Scientist: The target is an OmpA-like domain-containing protein from Elusimicrobiota, possibly just one domain of it: MKLRTFLLFLCSAALFACASSQKNDEDIPRPAKRDPVIDEQAKKNEKLYNQSEARMAKTLRLPAITYEFDSIRPPEYAYPFLDKVANVMKDKPSLHLIVEGHTDVLGTAEYNYWLGASRAAAMKAYLVSRGVNAERIRIHSYGKDRPLTLDNSSDGRRTNRRVEFSFTTRQWNSIY

The starting binder is a nanobody: EVQLVESGGGLVQAGGSLRLSCVASGIDVRKRNLAWYRQPPGNERDWVATIDDDLIGYADSVKGRFTVSRDNAKNTLYLQMNSLEPEDTATYYCWDVRNNIWGQGTLVTVSS

Modelled complex:
């Protein structure tokens, strides 16, 4: 099954950032530090894709997994969700997954980039153990830089402690 | 109550080594995300290293020189610091991330 319905949803989802002058390079589902081992041909293809009709990312956002604590391992309730994600990806080989780690405000930027990356990597590791090819999963950390709320109460910090997931059909090189 | 007590700081020559200790009470060091931070004179606290379960992270400035470890019997977190540089001069703190609790700090001075 192709993702034609997914494309329509991505167009609608992309309208969250629908200021007409929006910079496409700020739609950062991509890794913050992509390895320079990216194949030159794949780099050229990605650039052409982004510049043509596909300025909108073909992305379907999934429910986020929130953390009650500062831990790295997926919380217990996440595993049934991750199992479903793995099954969908095995059934639809064209899907790729973007996993984005986030933290609350406590600690420095460097610490929180590491914590967010570690959370995203733990999610990826589990999905790989369930049979998903690692090259189809890209991880990224925003640390504390992309809060959902500026509320610094314990409830606000809990809201920000999360991993976000998105499906996409966009091709990319493996950078791992 | 959670309490963290650092020790092992002192004066050391560049290229030398020190081992810092953080003795914890009120928590189990094996079950907690614990971090080392440092505050250079006149500067803000910087992250040094974190241990959570079996996962260890280091700031780029200390990778390959510093090592975090634990002693369960003493409920103690360690920071082994090797190849010390003058830029490592700071007060070093242990942080219980979950409770947002800091120790009192231990001063490390690295002479050139």
């Amino acid at each position: 099954m192709k993702l034609r319905t997914f494309l329509l949803f991505l167009c609608s989802a992309a309208l969250f950032a629908c200021a007409s002058s929006q910079k496409n390079d700020e739609d950062i589902p991509r890794p913050a530090k992509r390895d320079p081992v990216i194949d030159e041909q794949a780099k050229k293809n990605e650039k052409l894709y982004n510049q043509s009709e596909a300025r909108m990312a073909k992305t379907l956002r999934l429910p986020a997994i929130t953390y009650e604590f500062d831990s790295i391992r997926p919380p217990e309730y996440a595993y049934p969700f991750l199992d479903k994600v793995a099954n969908v990806m095995k059934d639809k080989p064209s899907l790729h997954l973007i996993v984005e780690g986030h933290t609350d405000v406590l600690g420095t930027a460097e610490y929180n980039y590491w914590l967010g990356a570690s959370r995203a990597a733990a999610m990826k590791a589990y999905l790989v153990s369930r049979g998903v090819n690692a090259e189809r999963i890209r991880i990224h950390s925003y640390g504390k830089d992309r809060p959902l709320t500026l509320d610094n109460s314990s409830d606000g910090r809990r809201t920000n402690r999360r991993v976000e997931f998105s499906f996409t059909t966009r091709q990319w090189n493996s950078i791992y | 109550e959670v309490q963290l007590v650092e020790s092992g700081g002192g004066l050391v020559q560049a290229g030398g080594s020190l081992r810092l200790s953080c003795v914890a009470s009120g928590i189990d060091v094996r079950k907690r995300n614990l971090a080392w931070y440092r505050q250079p004179p006149g500067n803000e606290r910087d992250w040094v290293a974190t241990i959570d379960d079996d996962l260890i992270g280091y700031a780029d400035s200390v990778k390959g020189r510093f090592t975090v470890s634990r002693d369960n019997a003493k409920n103690t977190l360690y920071l082994q610091m090797n190849s010390l540089e003058p830029e490592d001069t700071a007060t070093y703190y242990c942080w219980d991330v979950r409770n947002n609790i800091w120790g009192q700090g231990t001063l490390v001075t690295v002479s050139s």

Where do they meet?

Colleague: The site combines the target's loop residues Phe69 to Arg73 and Leu106 to Thr108 with a helical surface bearing Glu110, Tyr111 and Trp114. The nanobody uses its three binding loops, the CDRs, and part of its framework. Numbering is sequential along each chain, with no antibody scheme. All structures and binding changes here are computed predictions, not measurements.

Scientist: The starting nanobody is our template until something outranks it. What does the trial of p.Gly57Ala in CDR2 with p.Val97Arg in CDR3 give?

Colleague: Predicted affinity falls sharply. In the template, Gly57 grazes target Trp114, and Val97 rests against target Asp70 and Tyr111. The variant has no reliable pose. A long arginine may crowd that spot, but either substitution could be responsible.

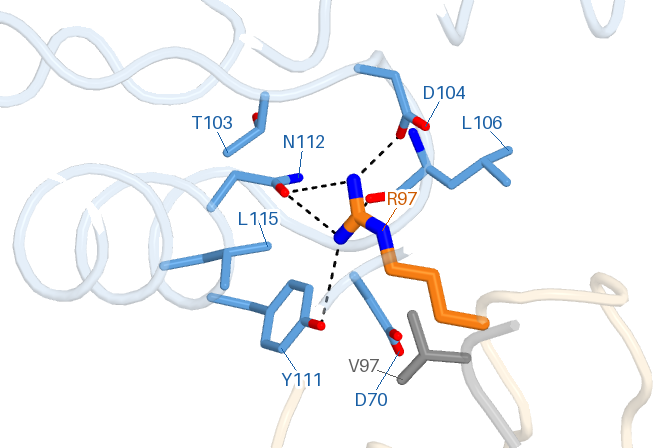
Substitution p.Val97Arg, with the old side chain gray, the new one orange and target residues, including Asp70 and Tyr111, blue. Throughout, dashed lines are the polar contacts of just the one model drawn; the discussion ignores those that don't recur across predictions.

Scientist: What about p.Asn33Tyr, in CDR1?

Colleague: It ranks far lower. Binder Asn33 hydrogen-bonds to the backbone and side chain of target Asp70, and to target Tyr111. With tyrosine, no convincing complex emerges, perhaps because its ring is too bulky to preserve those bonds.

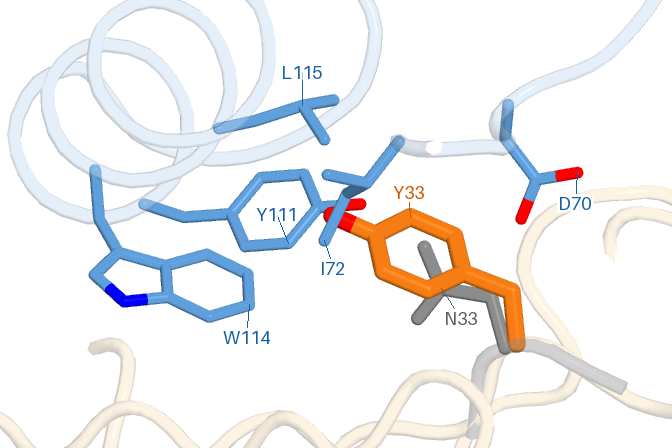
Substitution p.Asn33Tyr, overlaid on the earlier pose near target Asp70 and Tyr111.

Scientist: And p.Arg98Val, in CDR3?

Colleague: That is predicted to impair binding severely. Binder Arg98 lies against target Phe69 and forms a salt bridge with target Asp70. The variant cannot be placed confidently. Short, branched valine probably lacks the reach, though this trial cannot say which contact matters.

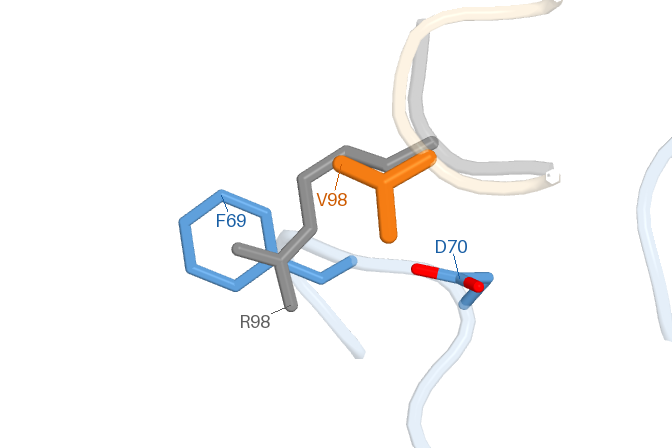
Substitution p.Arg98Val, overlaid on the earlier pose near target Phe69 and Asp70.

Scientist: How does p.Ile56Phe in CDR2 fare with p.Trp95Tyr in CDR3?

Colleague: The modelled interface deteriorates greatly, leaving no dependable pose. Binder Ile56 only brushes target Trp114, whereas binder Trp95 covers target Leu106, Gly107 and Tyr111. Tyrosine's smaller ring might cover that patch poorly, but the two effects cannot be separated.

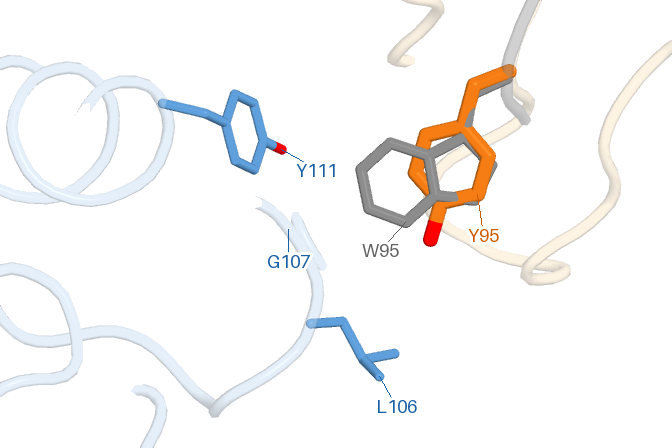
Substitution p.Trp95Tyr, overlaid on the earlier pose near target Leu106, Gly107 and Tyr111.

Scientist: What does p.Asp54Gln do in CDR2?

Colleague: Predicted affinity is essentially unchanged, so the template stays. Binder Asp54 scarcely reaches target Arg73, and glutamine makes no lasting contact. This negative charge appears to contribute little.

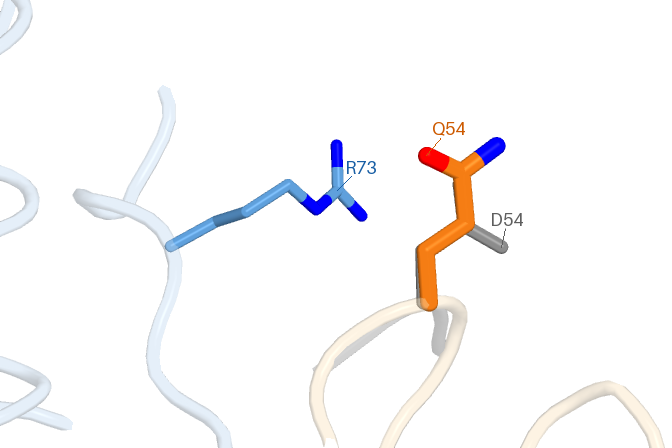
Substitution p.Asp54Gln, with target Arg73.

Scientist: And p.Ile56Gly, in the same loop?

Colleague: It is expected to reduce affinity greatly, and the pose becomes uncertain. The faint contact of binder Ile56 with target Trp114 doesn't explain that. Possibly isoleucine supports the loop's shape and flexible glycine loosens it.

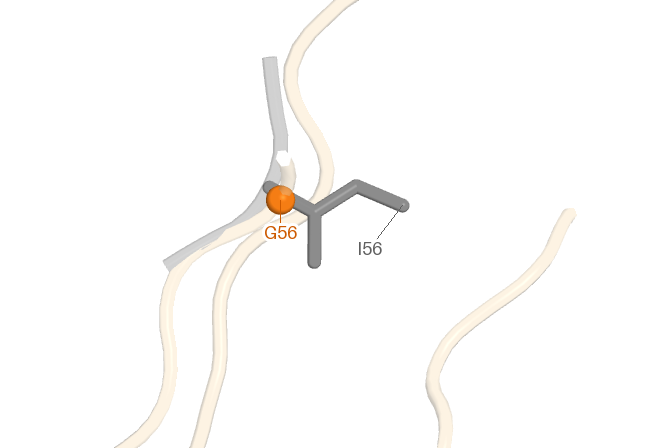
Substitution p.Ile56Gly, overlaid on the earlier pose.

Scientist: What happens with p.Thr50Ala, also in CDR2?

Colleague: Predicted affinity rises sharply, and this becomes the template. Like threonine, binder Ala50 sits against target Tyr111 and Trp114. Its methyl group plausibly fits those rings better, with no hydroxyl to bury. Meanwhile, binder Arg98 loses its salt bridge to target Asp70, so that pairing seems dispensable.

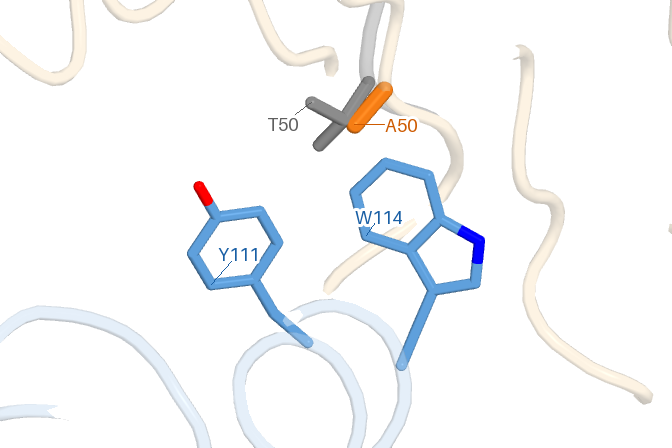
Substitution p.Thr50Ala, with target Tyr111 and Trp114.

Scientist: On that template, what about p.Asp52Ala with p.Gly57Val, both in CDR2?

Colleague: The pair ranks far lower, without a trustworthy pose. In the template, Asp52 touches target Ile72 and hydrogen-bonds to its backbone, a bond alanine's side chain cannot make. Valine also adds bulk where binder Gly57 skims target Trp114. Either could account for the loss.

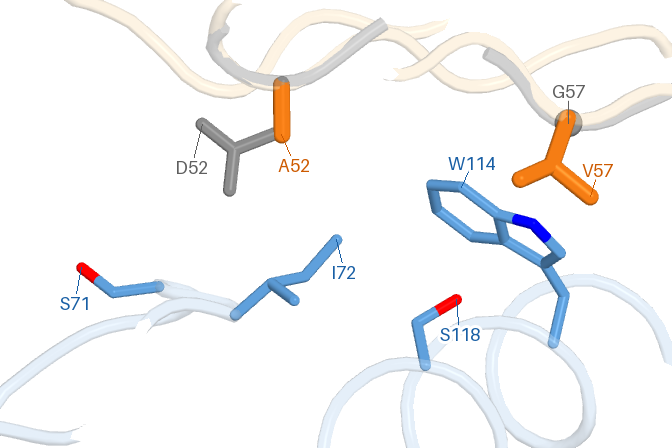
Substitutions p.Asp52Ala and p.Gly57Val, overlaid on the earlier pose near target Ile72 and Trp114.

Scientist: And p.Leu55Ile with p.Gly57Lys, in that loop?

Colleague: Predicted affinity falls steeply. Binder Leu55 lies against target Ile72 and Trp114, with binder Gly57 just reaching the latter. The variant's placement is unresolved. Alanine, valine and lysine at position 57 all accompany large losses, suggesting a need for glycine's size or backbone freedom, although none is tested alone.

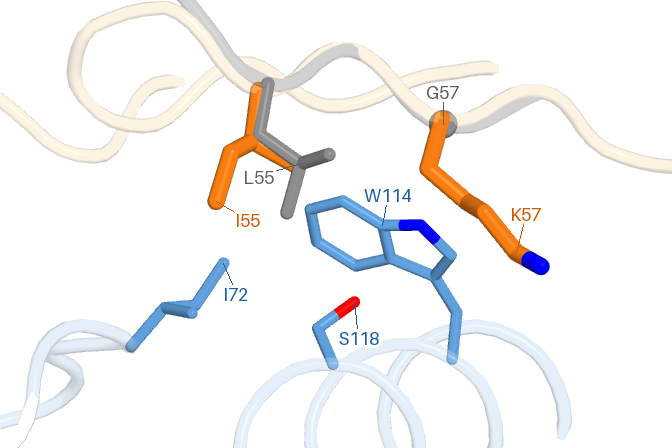
Substitutions p.Leu55Ile and p.Gly57Lys, overlaid on the earlier pose near target Ile72 and Trp114.

Scientist: What comes of p.Ala50Gly in CDR2 with p.Arg98Pro in CDR3?

Colleague: They are predicted to impair binding heavily, and no reliable complex results. Glycine removes the methyl group facing target Tyr111 and Trp114, while proline replaces the long side chain lying on target Phe69. Lost packing at either position, or an altered backbone, could be the cause.

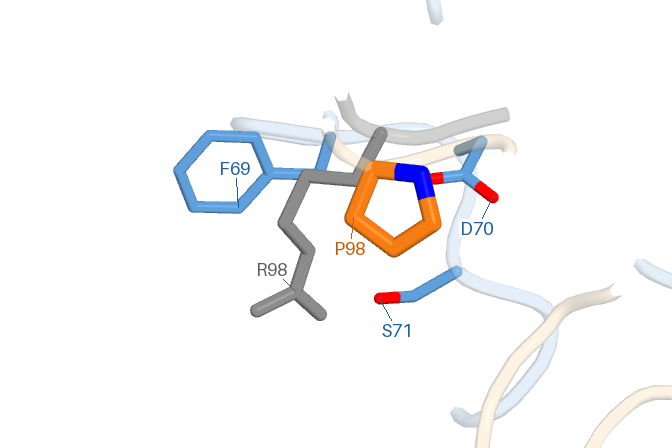
Substitution p.Arg98Pro, overlaid on the earlier pose near target Phe69 and Asp70.

Scientist: How about p.Asn33Gln in CDR1 with p.Asp53Tyr in CDR2?

Colleague: The modelled interface improves, and both enter the template. Just before this trial, binder Asn33 hydrogen-bonds only to target Asp70. Gln33 keeps the bond to that residue's backbone, gives up the one to its side chain, and touches and hydrogen-bonds to target Tyr111. Binder position 53 trades a salt bridge with target Arg73 for packing against it. The longer amide may span its site better, and aromatic rings often suit arginine, but neither substitution earns separate credit.

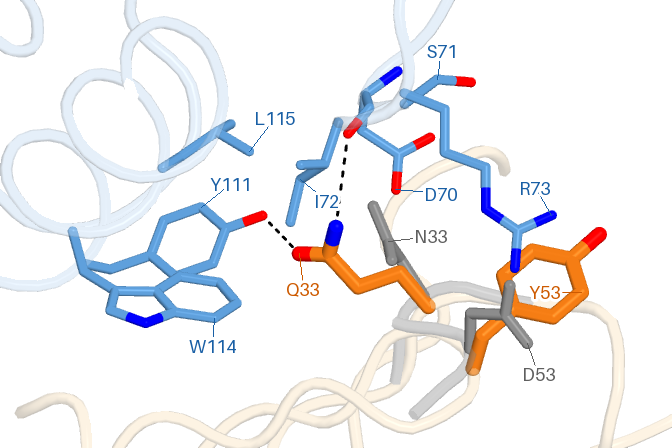
Substitutions p.Asn33Gln and p.Asp53Tyr, with target Asp70, Arg73 and Tyr111.

Scientist: Then p.Tyr53Gln with p.Leu55Gln, both in CDR2?

Colleague: The variant ranks about level, and the template stands. Binder Gln53 only grazes target Arg73, where tyrosine packs against it. Binder Gln55 keeps leucine's contact with target Ile72 but loses target Trp114. Both positions seem tolerant, unless opposing effects cancel.

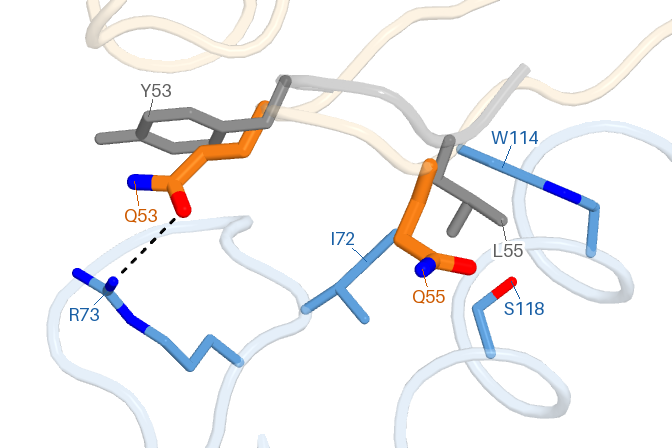
Substitutions p.Tyr53Gln and p.Leu55Gln, with target Ile72, Arg73 and Trp114.

Scientist: What does p.Ala59Lys in CDR2 give?

Colleague: It ranks lower and is not kept. Binder Ala59 hardly touches target Glu110, while lysine lies against it and forms a salt bridge. However, binder Asp46 now also sits near that glutamate, and repulsion between the two acids may outweigh the gain.

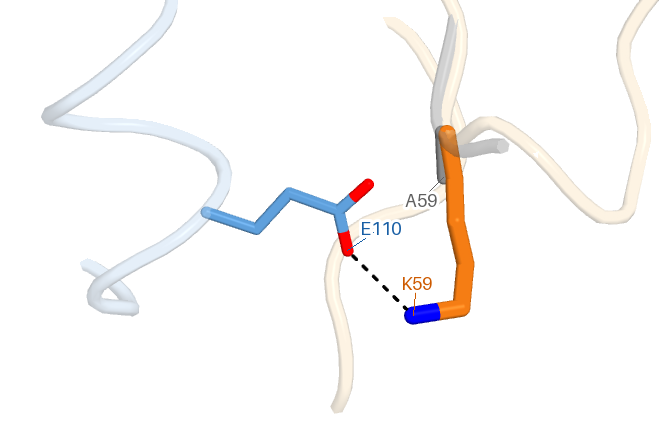
Substitution p.Ala59Lys near target Glu110, with the old binder overlaid on the new pose.

Scientist: And p.Leu55Val in CDR2 with p.Val97Pro in CDR3?

Colleague: Together they are expected to enhance affinity, and both join the template. Binder Val55 retains target Ile72 but loses target Trp114, while binder Pro97 retains target Asp70 but loses target Tyr111. These contacts don't explain the gain. Proline might steady CDR3, though its effect isn't isolated.

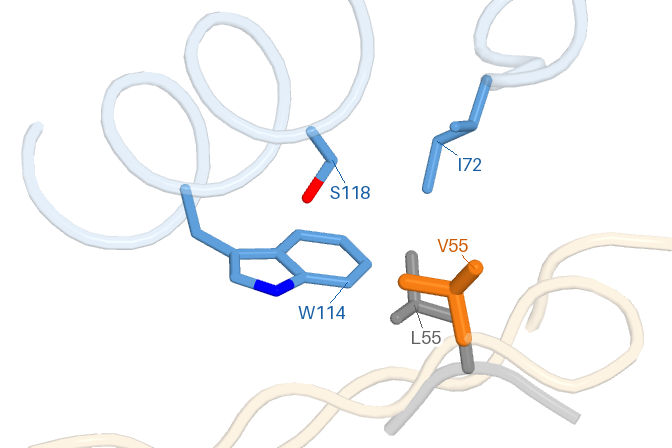
Substitution p.Leu55Val, with target Ile72 and Trp114.

Scientist: What about p.Gln33Leu in CDR1 with p.Ala59Tyr in CDR2?

Colleague: Predicted affinity falls a long way, and the nanobody sits differently. Binder Leu33 lacks glutamine's hydrogen bonds to target Asp70 and Tyr111, resting instead on target Ile72 and Trp114. Where alanine brushes target Glu110, binder Tyr59 now hydrogen-bonds to target Trp114 and Ser118 and contacts target Ala117 and Ala121. Losing a polar anchor, accommodating tyrosine, or both may displace the binder.

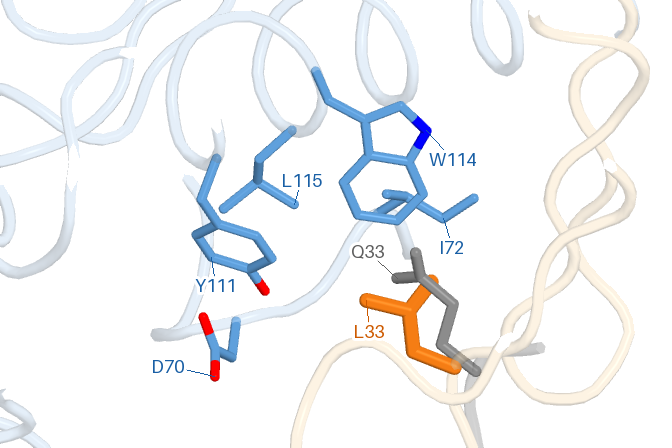
Substitution p.Gln33Leu near target Asp70, Ile72, Tyr111 and Trp114, with the old binder overlaid on the new pose.

Scientist: Which design ranks highest overall?

Colleague: The template carrying p.Asn33Gln, p.Thr50Ala, p.Asp53Tyr, p.Leu55Val and p.Val97Pro ranks far above the start, with a confidently predicted interface. Its sequence is: EVQLVESGGGLVQAGGSLRLSCVASGIDVRKRQLAWYRQPPGNERDWVAAIDYDVIGYADSVKGRFTVSRDNAKNTLYLQMNSLEPEDTATYYCWDPRNNIWGQGTLVTVSS

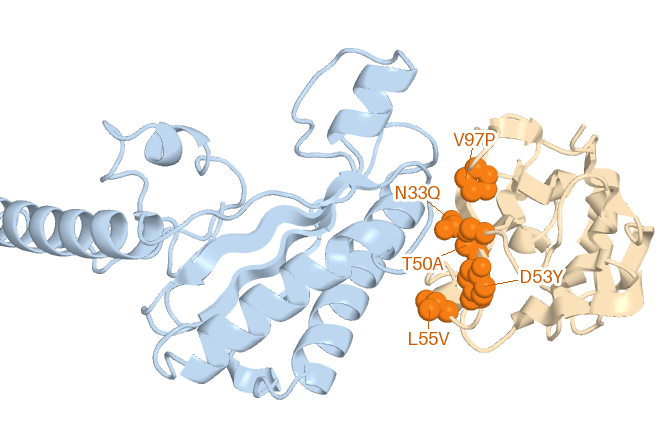
The whole final complex, with the target pale blue, the binder pale orange and side chains that differ from the start as orange spheres.

Scientist: So what does this target want from a binder?

Colleague: The predictions most clearly favor small, nonpolar alanine at binder position 50, against target Tyr111 and Trp114. They also favor an amide at 33 that bonds to the backbone of target Asp70, and a long arginine at 98 against target Phe69. Paired trials suggest keeping the binder's hydrogen-bonding Asp52, tiny Gly57 and broad aromatic Trp95, and support Val55 with Pro97. Binder positions 53 to 55 look more forgiving.

The binder's framework contributes too, though untested: Tyr37 bonds to the backbone of target Thr108, Trp47 covers the helical surface, and the Asp60 backbone bonds to target Glu110.

In the binder, the predictions argue against tyrosine at 33, glycine at 56, valine at 98 and lysine at 59, despite its added salt bridge. Less certainly, they disfavor leucine at 33, tyrosine at 59, arginine at 97 and added bulk at 57.